User: How does a binder grip a helical surface where nonpolar side chains lie among charged ones, many of them acidic? The target is the small subunit of exodeoxyribonuclease VII from Porphyromonas, and the binder is a 119-residue nanobody.

Target: MENEKKTQIENYSQAIARLTAILNTIEHDSPDVDDLMILTDEAVELITFCREKLKTTDKQIEALLAKLSNEEPAAETSEQ

Starting nanobody: EVQLVESGGGLVQPGGSLTLSCAASGFPVGLNFMAWYRQAPGKKRELVAGIYVGGSTKYMDSVKGRFTISRDNAKNSVYLQMNSLRAEDTAVYYCAALVDEYDRIKYYWGQGTLVTVSS

Predicted structure:
């Protein structure tokens, strides 16, 4: 089974799918307070993962933009 | 079908150690929140330790530094290493899984394994 070979969240889409299932459960299944705390804690962990993933993407984009700025077509007119 | 089978409970002296095991089938333990709960007579079930999908762990305050939750994704199993056991740790311990099914989280429970800490 494909799920048996995937043992951890690897990407943003997997995290969002899990987070969506958690939110649907909170909204529609009315978990008791103890269960709600656990679901909320996992939601926070998944949101943190998503934010870190987005920051990494932003850093990669910033690095590419920096390279483009150093290699502008008008490089012969640039001091540095 | 989803199943959780606990093992490793027993009688142990205060200060002793015990390792609980939970063998899971029907879902991957690494893609779901896995936890150990316990219930002492006359008390509500309480979360002892959990391991989130991302690998971070959570412990109730009274067991921090004494208990360690871990998982082995290859064996599809979760473990609770219990050290420095106290009489207050006496309870039935349950393995639990919060499994993503049909766009919802469903709780699954094992049958429980008794841990008795007695001098």
């Amino acid at each position: 089974m494909e799920n048996e070979k995937k043992t951890q969240i690897e990407n943003y889409s997997q995290a969002i799918a899990r987070l969506t299932a958690i939110l649907n459960t909170i909204e529609h299944d009315s978990p008791d307070v103890d269960d709600l705390m656990i679901l909320t804690d996992e939601a926070v962990e998944l949101i943190t993962f998503c934010r870190e993933k987005l920051k990494t993407t932003d850093k990669q984009i910033e690095a590419l933009l920096a390279k483009l700025s150093n290699e502008e077509p008008a490089a012969e007119t640039s001091e540095q | 079908e989803v199943q959780l089978v606990e093992s490793g409970g027993g009688l142990v002296q205060p200060g002793g150690s015990l390792t609980l095991s939970c063998a899971a089938s029907g879902f991957p333990v690494g893609l779901n929140f896995m936890a150990w709960y316990r219930q002492a007579p006359g008390k509500k079930r309480e979360l002892v330790a959990g391991i989130y999908v991302g690998g971070s762990t959570k412990y109730m305050d009274s067991v921090k530094g004494r208990f360690t939750i871990s998982r082995d994704n290859a064996k599809n199993s979760v473990y609770l290493q219990m050290n420095s056991l106290r009489a207050e740790d006496t309870a039935v311990y349950y393995c639990a899984a919060l499994v993503d099914e049909y766009d919802r989280i469903k709780y699954y429970w094992g049958q429980g394994t008794l841990v008795t800490v007695s001098s």

Expert: It has to cover nonpolar surface while leaving charged groups either a partner or access to water. Every structure and binding outcome here comes from computation, not experiment. Each trial is compared with the reference, the best design so far. Numbering runs sequentially along each chain rather than by an antibody scheme.

User: In the binder's CDR1 loop, Leu31 grazes target Gln8, Ile9 and Arg18. Would L31V be expected to raise or lower binding?

Expert: Neither; predicted binding is about unchanged. Valine only brushes Arg18, suggesting that leucine's extra reach adds little. The starting design remains the reference.

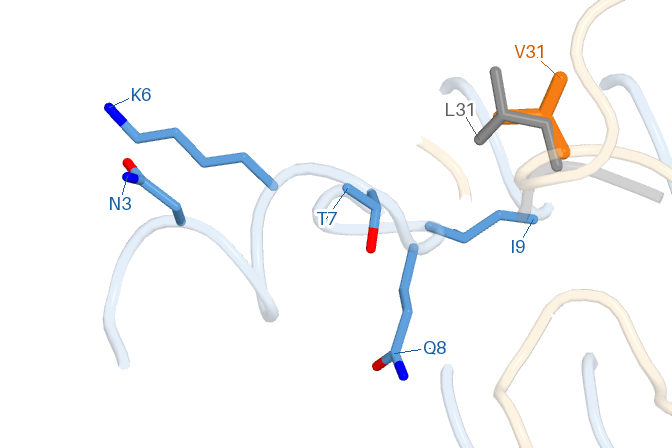
L31V beside target Thr7, Gln8 and Ile9, with the old side chain gray, the new one orange and target residues blue. Each close-up shows one of several predicted models, with close polar atoms joined by dashes; the description keeps to bonds found in a majority of the models.

User: Also in CDR1, Gly30 skims target Gln8, and Asn32 hydrogen-bonds to target Arg18. Is G30S/N32S favourable or unfavourable?

Expert: It looks neutral in the predictions and is not kept. Ser30 has no lasting contact and Ser32 only grazes Arg18, so the asparagine's hydrogen bond may be dispensable.

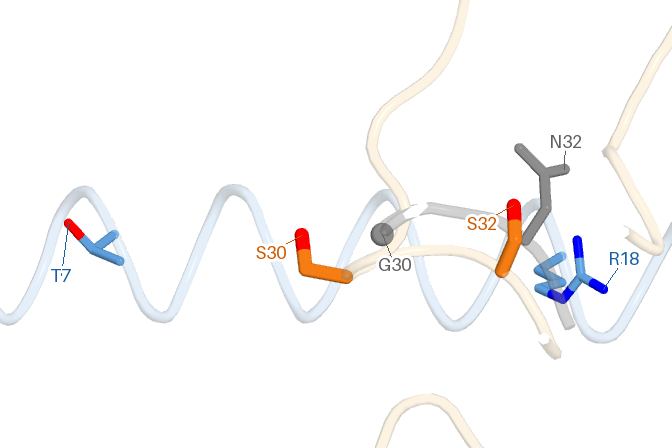
G30S/N32S with target Thr7 and Arg18.

User: Lys58 in CDR2 forms a salt bridge with target Asp41. Does K58H make the association less stable?

Expert: Yes, it is predicted to be less stable, so lysine stays. The variant cannot be placed reliably on the target. Histidine, shorter and mostly uncharged, is probably a poorer partner for the carboxylate.

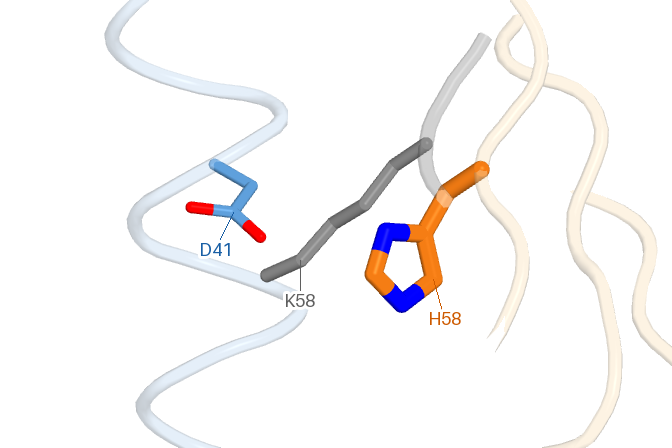
K58H with target Asp41.

User: Pro28 in CDR1 has no consistent target contact. Does P28E give a better, worse or equivalent binder?

Expert: Equivalent, as modelled, and the reference stands. Glutamate finds no steady partner either, which likely explains the indifference, although binder Asp100 now rests against target Ala21.

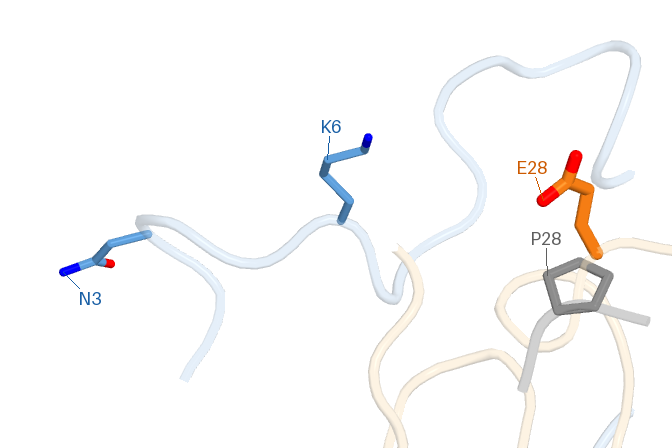
P28E with target Asn3 and Lys6.

User: Ile105 in CDR3 nestles against target Ala21, Ile22, Thr25 and Leu39, with a backbone hydrogen bond to Thr25. Is I105H a gain or a loss?

Expert: A predicted loss, so it is dropped. There is no dependable structure to inspect, but a polar ring plausibly suits this largely nonpolar patch less well than isoleucine does.

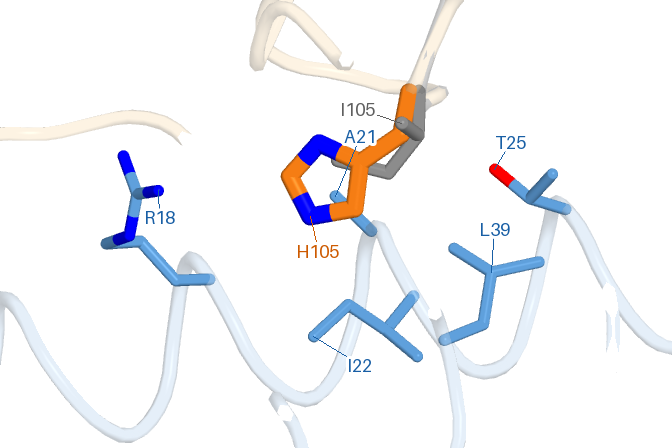
I105H with target Ala21, Ile22, Thr25 and Leu39.

User: If the binder carried I105Y against that same patch, would binding get stronger?

Expert: No, it is expected to weaken, and isoleucine stays. The binding geometry is again uncertain. Tyrosine's larger ring may be hard to accommodate in this version of the binder.

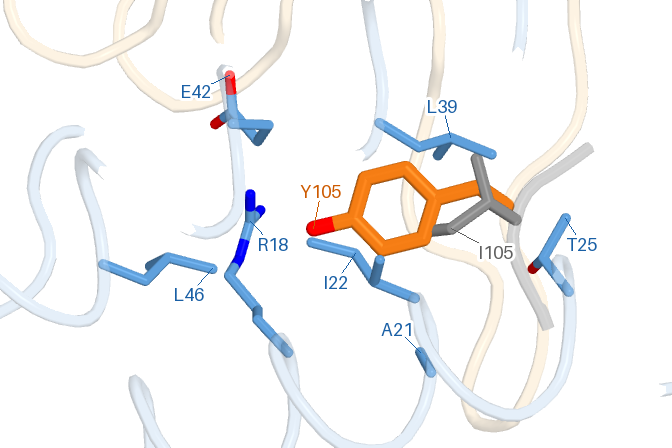
I105Y with target Ala21, Ile22, Thr25, Leu39 and their neighbours.

User: Tyr107 in CDR3 lies against target Asp35 and hydrogen-bonds to it. Would Y107K raise or lower binding?

Expert: Raise it, the prediction says. Lysine still lies against Asp35 and now forms a salt bridge, so a positive charge probably serves this acid better than a neutral hydroxyl. Binder Arg104 also settles against target Asp29. The Y107K variant becomes the reference.

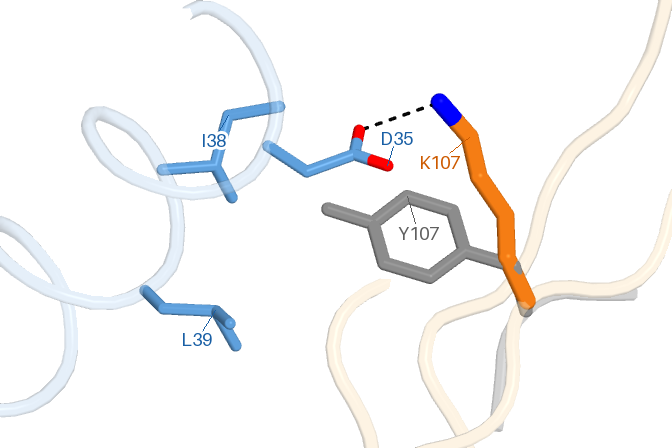
Y107K with target Asp35, Ile38 and Leu39.

User: Tyr52 in CDR2 covers target Asp41, Glu42 and Glu45, hydrogen-bonding to Asp41. Arg104 in CDR3 lies along target Asn24, His28 and Asp29, with a salt bridge to Asp29. Is Y52M/R104K favourable or unfavourable?

Expert: Unfavourable, as computed, and neither substitution is kept. Met52 covers the same acids without the hydrogen bond, while Lys104 retains the salt bridge but loses the packing. Either loss could contribute, and this trial cannot separate them.

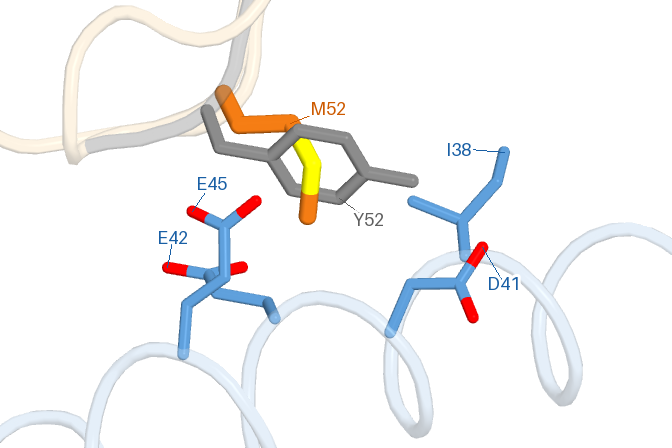
Y52M with target Asp41, Glu42 and Glu45.

User: In this reference, binder Ile105 contacts target Arg18 as well as Ala21, Ile22, Thr25 and Leu39. Does I105S make the association less stable?

Expert: Yes, predicted stability falls sharply, so isoleucine remains. No trustworthy bound arrangement emerges. Small, polar serine would presumably leave much of the nonpolar patch uncovered.

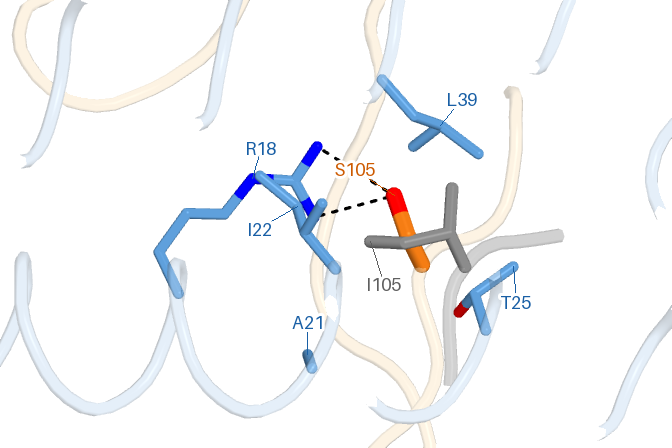
I105S with target Arg18, Ala21, Ile22, Thr25 and Leu39.

User: Val99 in CDR3 brushes target Arg18, while binder Ile105 occupies that patch. Is V99Y/I105H better, worse or equivalent?

Expert: Far worse in the predictions, and it is discarded. Its placement is too uncertain to assign contacts. I105H is unfavourable alone in the starting design and probably contributes here, but the share due to V99Y is unknown.

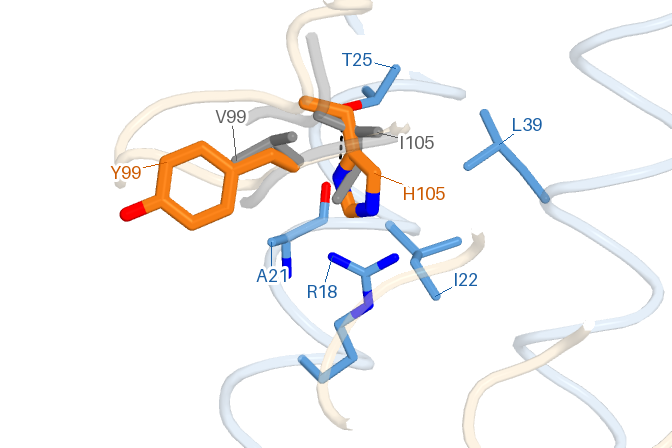
V99Y/I105H with target Arg18, Ala21, Ile22, Thr25 and Leu39.

User: Ser56 in CDR2 hydrogen-bonds to target Glu45. Would you call S56Y a gain or a loss?

Expert: Seemingly a wash for modelled binding, so serine stays. Tyrosine makes only glancing contact with Glu45, which suggests that the hydrogen bond is worth little, perhaps because water can replace it.

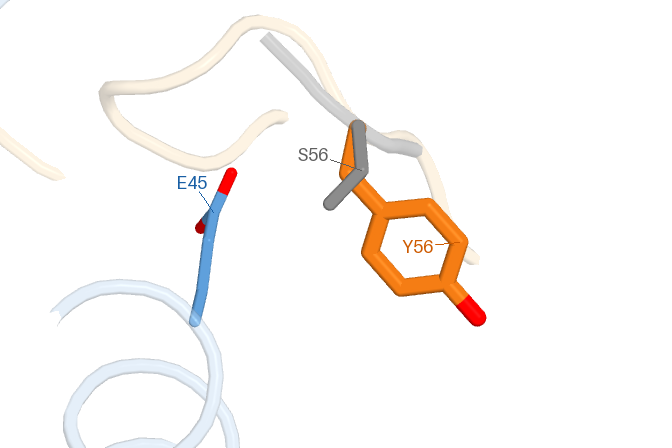
S56Y with target Glu45.

User: Binder Ile105 still sits on the patch around target Ile22 and Leu39. With Lys107 now in the binder, would I105Y strengthen binding?

Expert: No, predicted binding stays about the same, and the reference holds. Tyr105 meets target Ala21, Ile22 and Leu39 and keeps the backbone bond to Thr25. Binder Asn32 and Leu98 lose their hydrogen bonds to target Arg18, and binder Lys58 loses its salt bridge. Meanwhile, binder Leu31 and Asp100 engage Arg18, and Leu31 reaches target Thr7. These exchanges may offset each other, so tyrosine's cost seems to depend on its background.

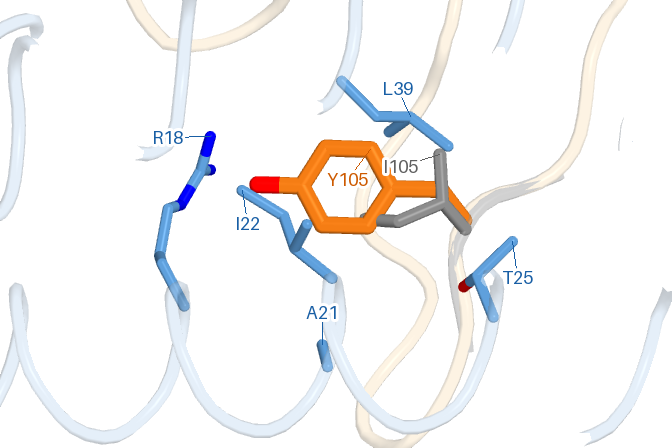
I105Y with target Arg18, Ala21, Ile22, Thr25 and Leu39.

User: Gly54 in CDR2 just reaches target Glu45. Would G54V raise or lower binding?

Expert: Most likely raise it, by the predictions. Valine rests against target Phe49, burying nonpolar surface that glycine has no side chain to cover. That apparently outweighs losing the hydrogen bond from binder Tyr52 to target Asp41. G54V joins Y107K in the reference.

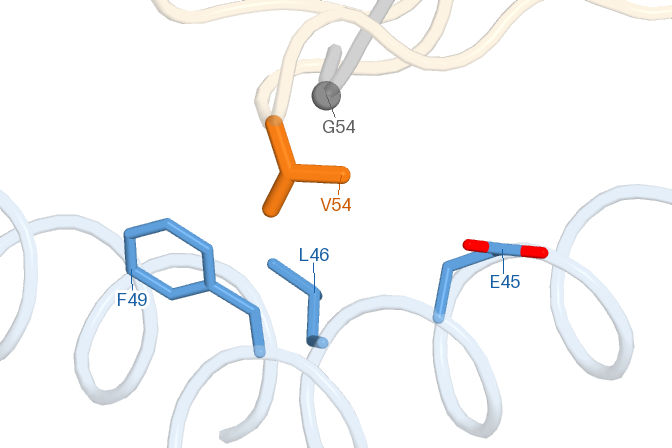
G54V with target Glu45, Leu46 and Phe49.

User: Binder Tyr52 still lies across target Asp41, Glu42 and Glu45. Is Y52R favourable or unfavourable?

Expert: Neither; it is computed to be neutral, so tyrosine stays. Arginine contacts Glu42 and Glu45 and forms a salt bridge with the latter, but no longer covers Asp41. The charge pair may merely repay the lost packing and the cost of shedding water.

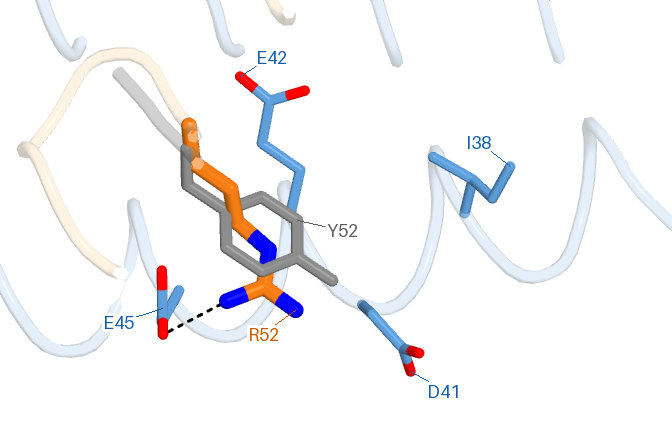
Y52R with target Asp41, Glu42 and Glu45.

User: Asp100 in CDR3 rests on target Ala21. Does D100I make the association less stable?

Expert: Yes, the modelled association is less stable, and D100I is dropped. Isoleucine touches target Ala21 and Ile22, but the binder shifts. Its Leu31 meets target Lys6, Thr7 and Gln8, while its Asn32 and Leu98 lose hydrogen bonds to target Arg18, and its Asp103 loses the bond to target Asn24. The added packing probably fails to cover those losses.

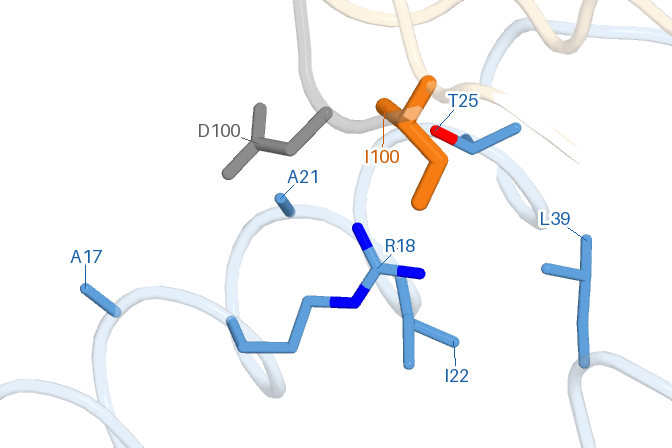
D100I with target Ala17, Arg18, Ala21 and Ile22.

User: Binder Val54 touches target Phe49, and binder Arg104 spans target Asn24, His28 and its salt-bridge partner Asp29. Is V54Y/R104L better, worse or equivalent?

Expert: It is predicted to be a much worse binder, so the reference stands. Tyr54 spreads over target Glu45, Leu46 and Phe49. Leu104 touches target Asn24 and Thr25 without the salt bridge, and binder Asp100 leaves target Ala21. Losing arginine is a plausible cause, though neither substitution is tested alone.

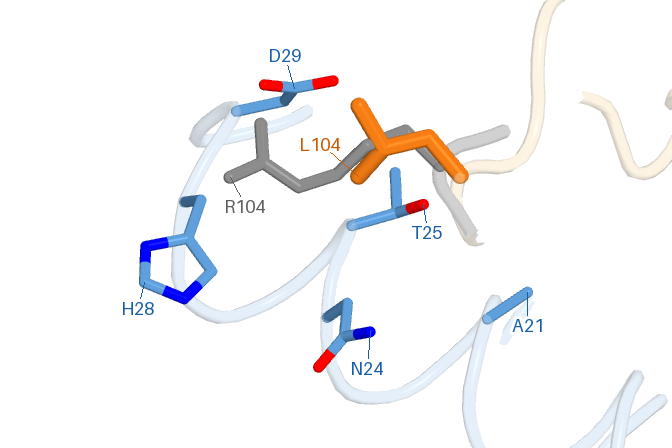
R104L with target Asn24, Thr25, His28 and Asp29.

User: With binder Val54 on target Phe49 and binder Asp100 on target Ala21, is V54L/D100K a gain or a loss?

Expert: A predicted gain. Leu54 reaches target Glu45, Leu46 and Phe49, Lys100 lies along target Ala17 and Ala21, and binder Arg104 adds contact with target Thr25. Broader packing may help, as may a more positive charge facing an acidic target. The credit belongs to the pair, and both enter the reference.

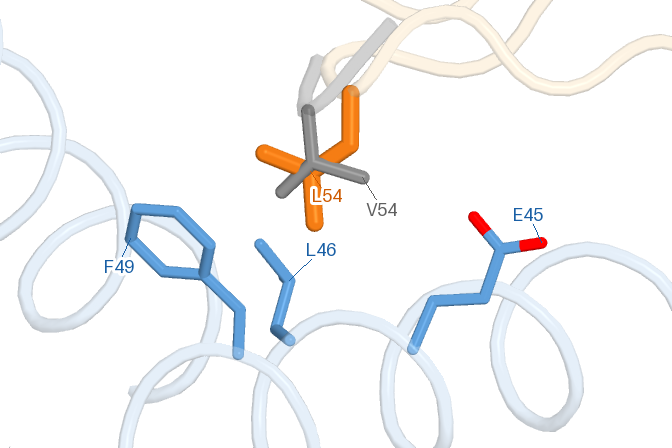
V54L with target Glu45, Leu46 and Phe49.

User: Phe33 in CDR1 leans on target Ile38, and binder Lys107 pairs with target Asp35. Would F33R/K107E make binding stronger?

Expert: No, it is expected to weaken greatly, and the pair is rejected. Without a reliable pose, the cause is an inference: Arg33 would put charge against a nonpolar side chain, and Glu107 would face another acid.

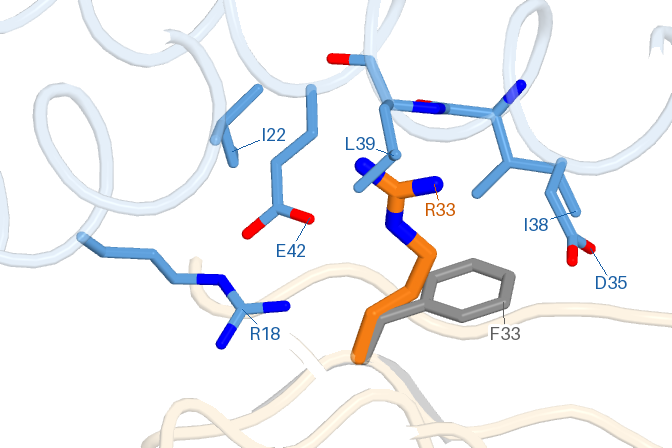
F33R, laid onto the earlier design's pose, with target Asp35, Ile38 and Leu39.

User: Asp103 in CDR3 has a backbone hydrogen bond with target Asn24. Would D103N raise or lower binding?

Expert: Neither; computed binding is about the same, and aspartate stays. Asparagine keeps the bond, which probably depends little on this side chain. Binder Arg104 loses its contact with target Thr25 at no evident cost.

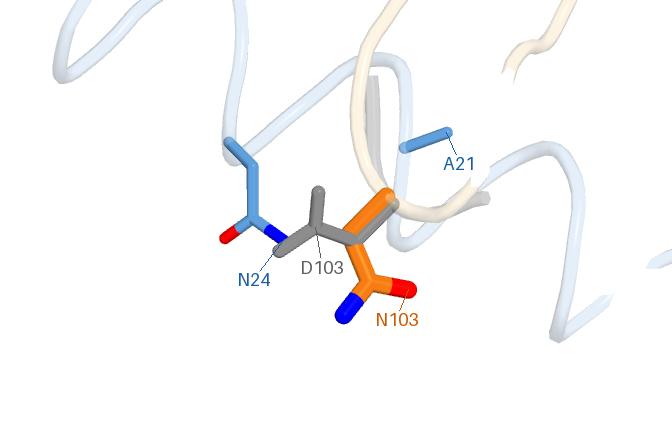
D103N with target Ala21 and Asn24.

User: Which design ranks best overall?

Expert: The one carrying G54L/D100K/Y107K, which is predicted to bind far better than the start and has a confidently modelled interface.

Its sequence: EVQLVESGGGLVQPGGSLTLSCAASGFPVGLNFMAWYRQAPGKKRELVAGIYVLGSTKYMDSVKGRFTISRDNAKNSVYLQMNSLRAEDTAVYYCAALVKEYDRIKKYWGQGTLVTVSS

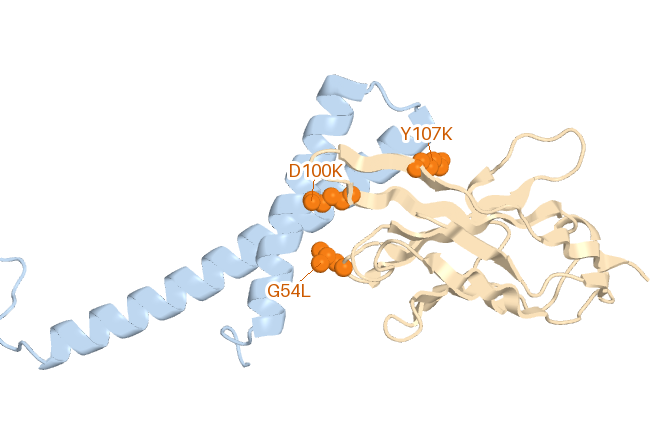
The whole final complex, with the target pale blue, the binder pale orange and side chains that differ from the start as orange spheres.

User: What does this target want from a binder?

Expert: The predictions favour nonpolar side chains on its nonpolar patches. Binder Ile105 covers the area around target Ile22 and Leu39, binder Phe33 and Leu98 meet target Ile38, and valine or leucine at binder position 54 reaches target Phe49.

They also favour well-placed positive charges: binder Lys58, Arg104 and Lys107 pair with target Asp41, Asp29 and Asp35, respectively. Binder Lys100 is supported only together with Leu54. A new salt bridge is no guarantee, since arginine merely matches tyrosine at binder position 52.

On the binder, the substitutions tried at 28, 30, 31, 32, 56 and 103 matter little. The predictions argue against serine or histidine at 105, where tyrosine is at best neutral, and against giving up the charge pairs for nothing in return. They also disfavour adding nonpolar contact that displaces the binder, as isoleucine at 100 appears to do.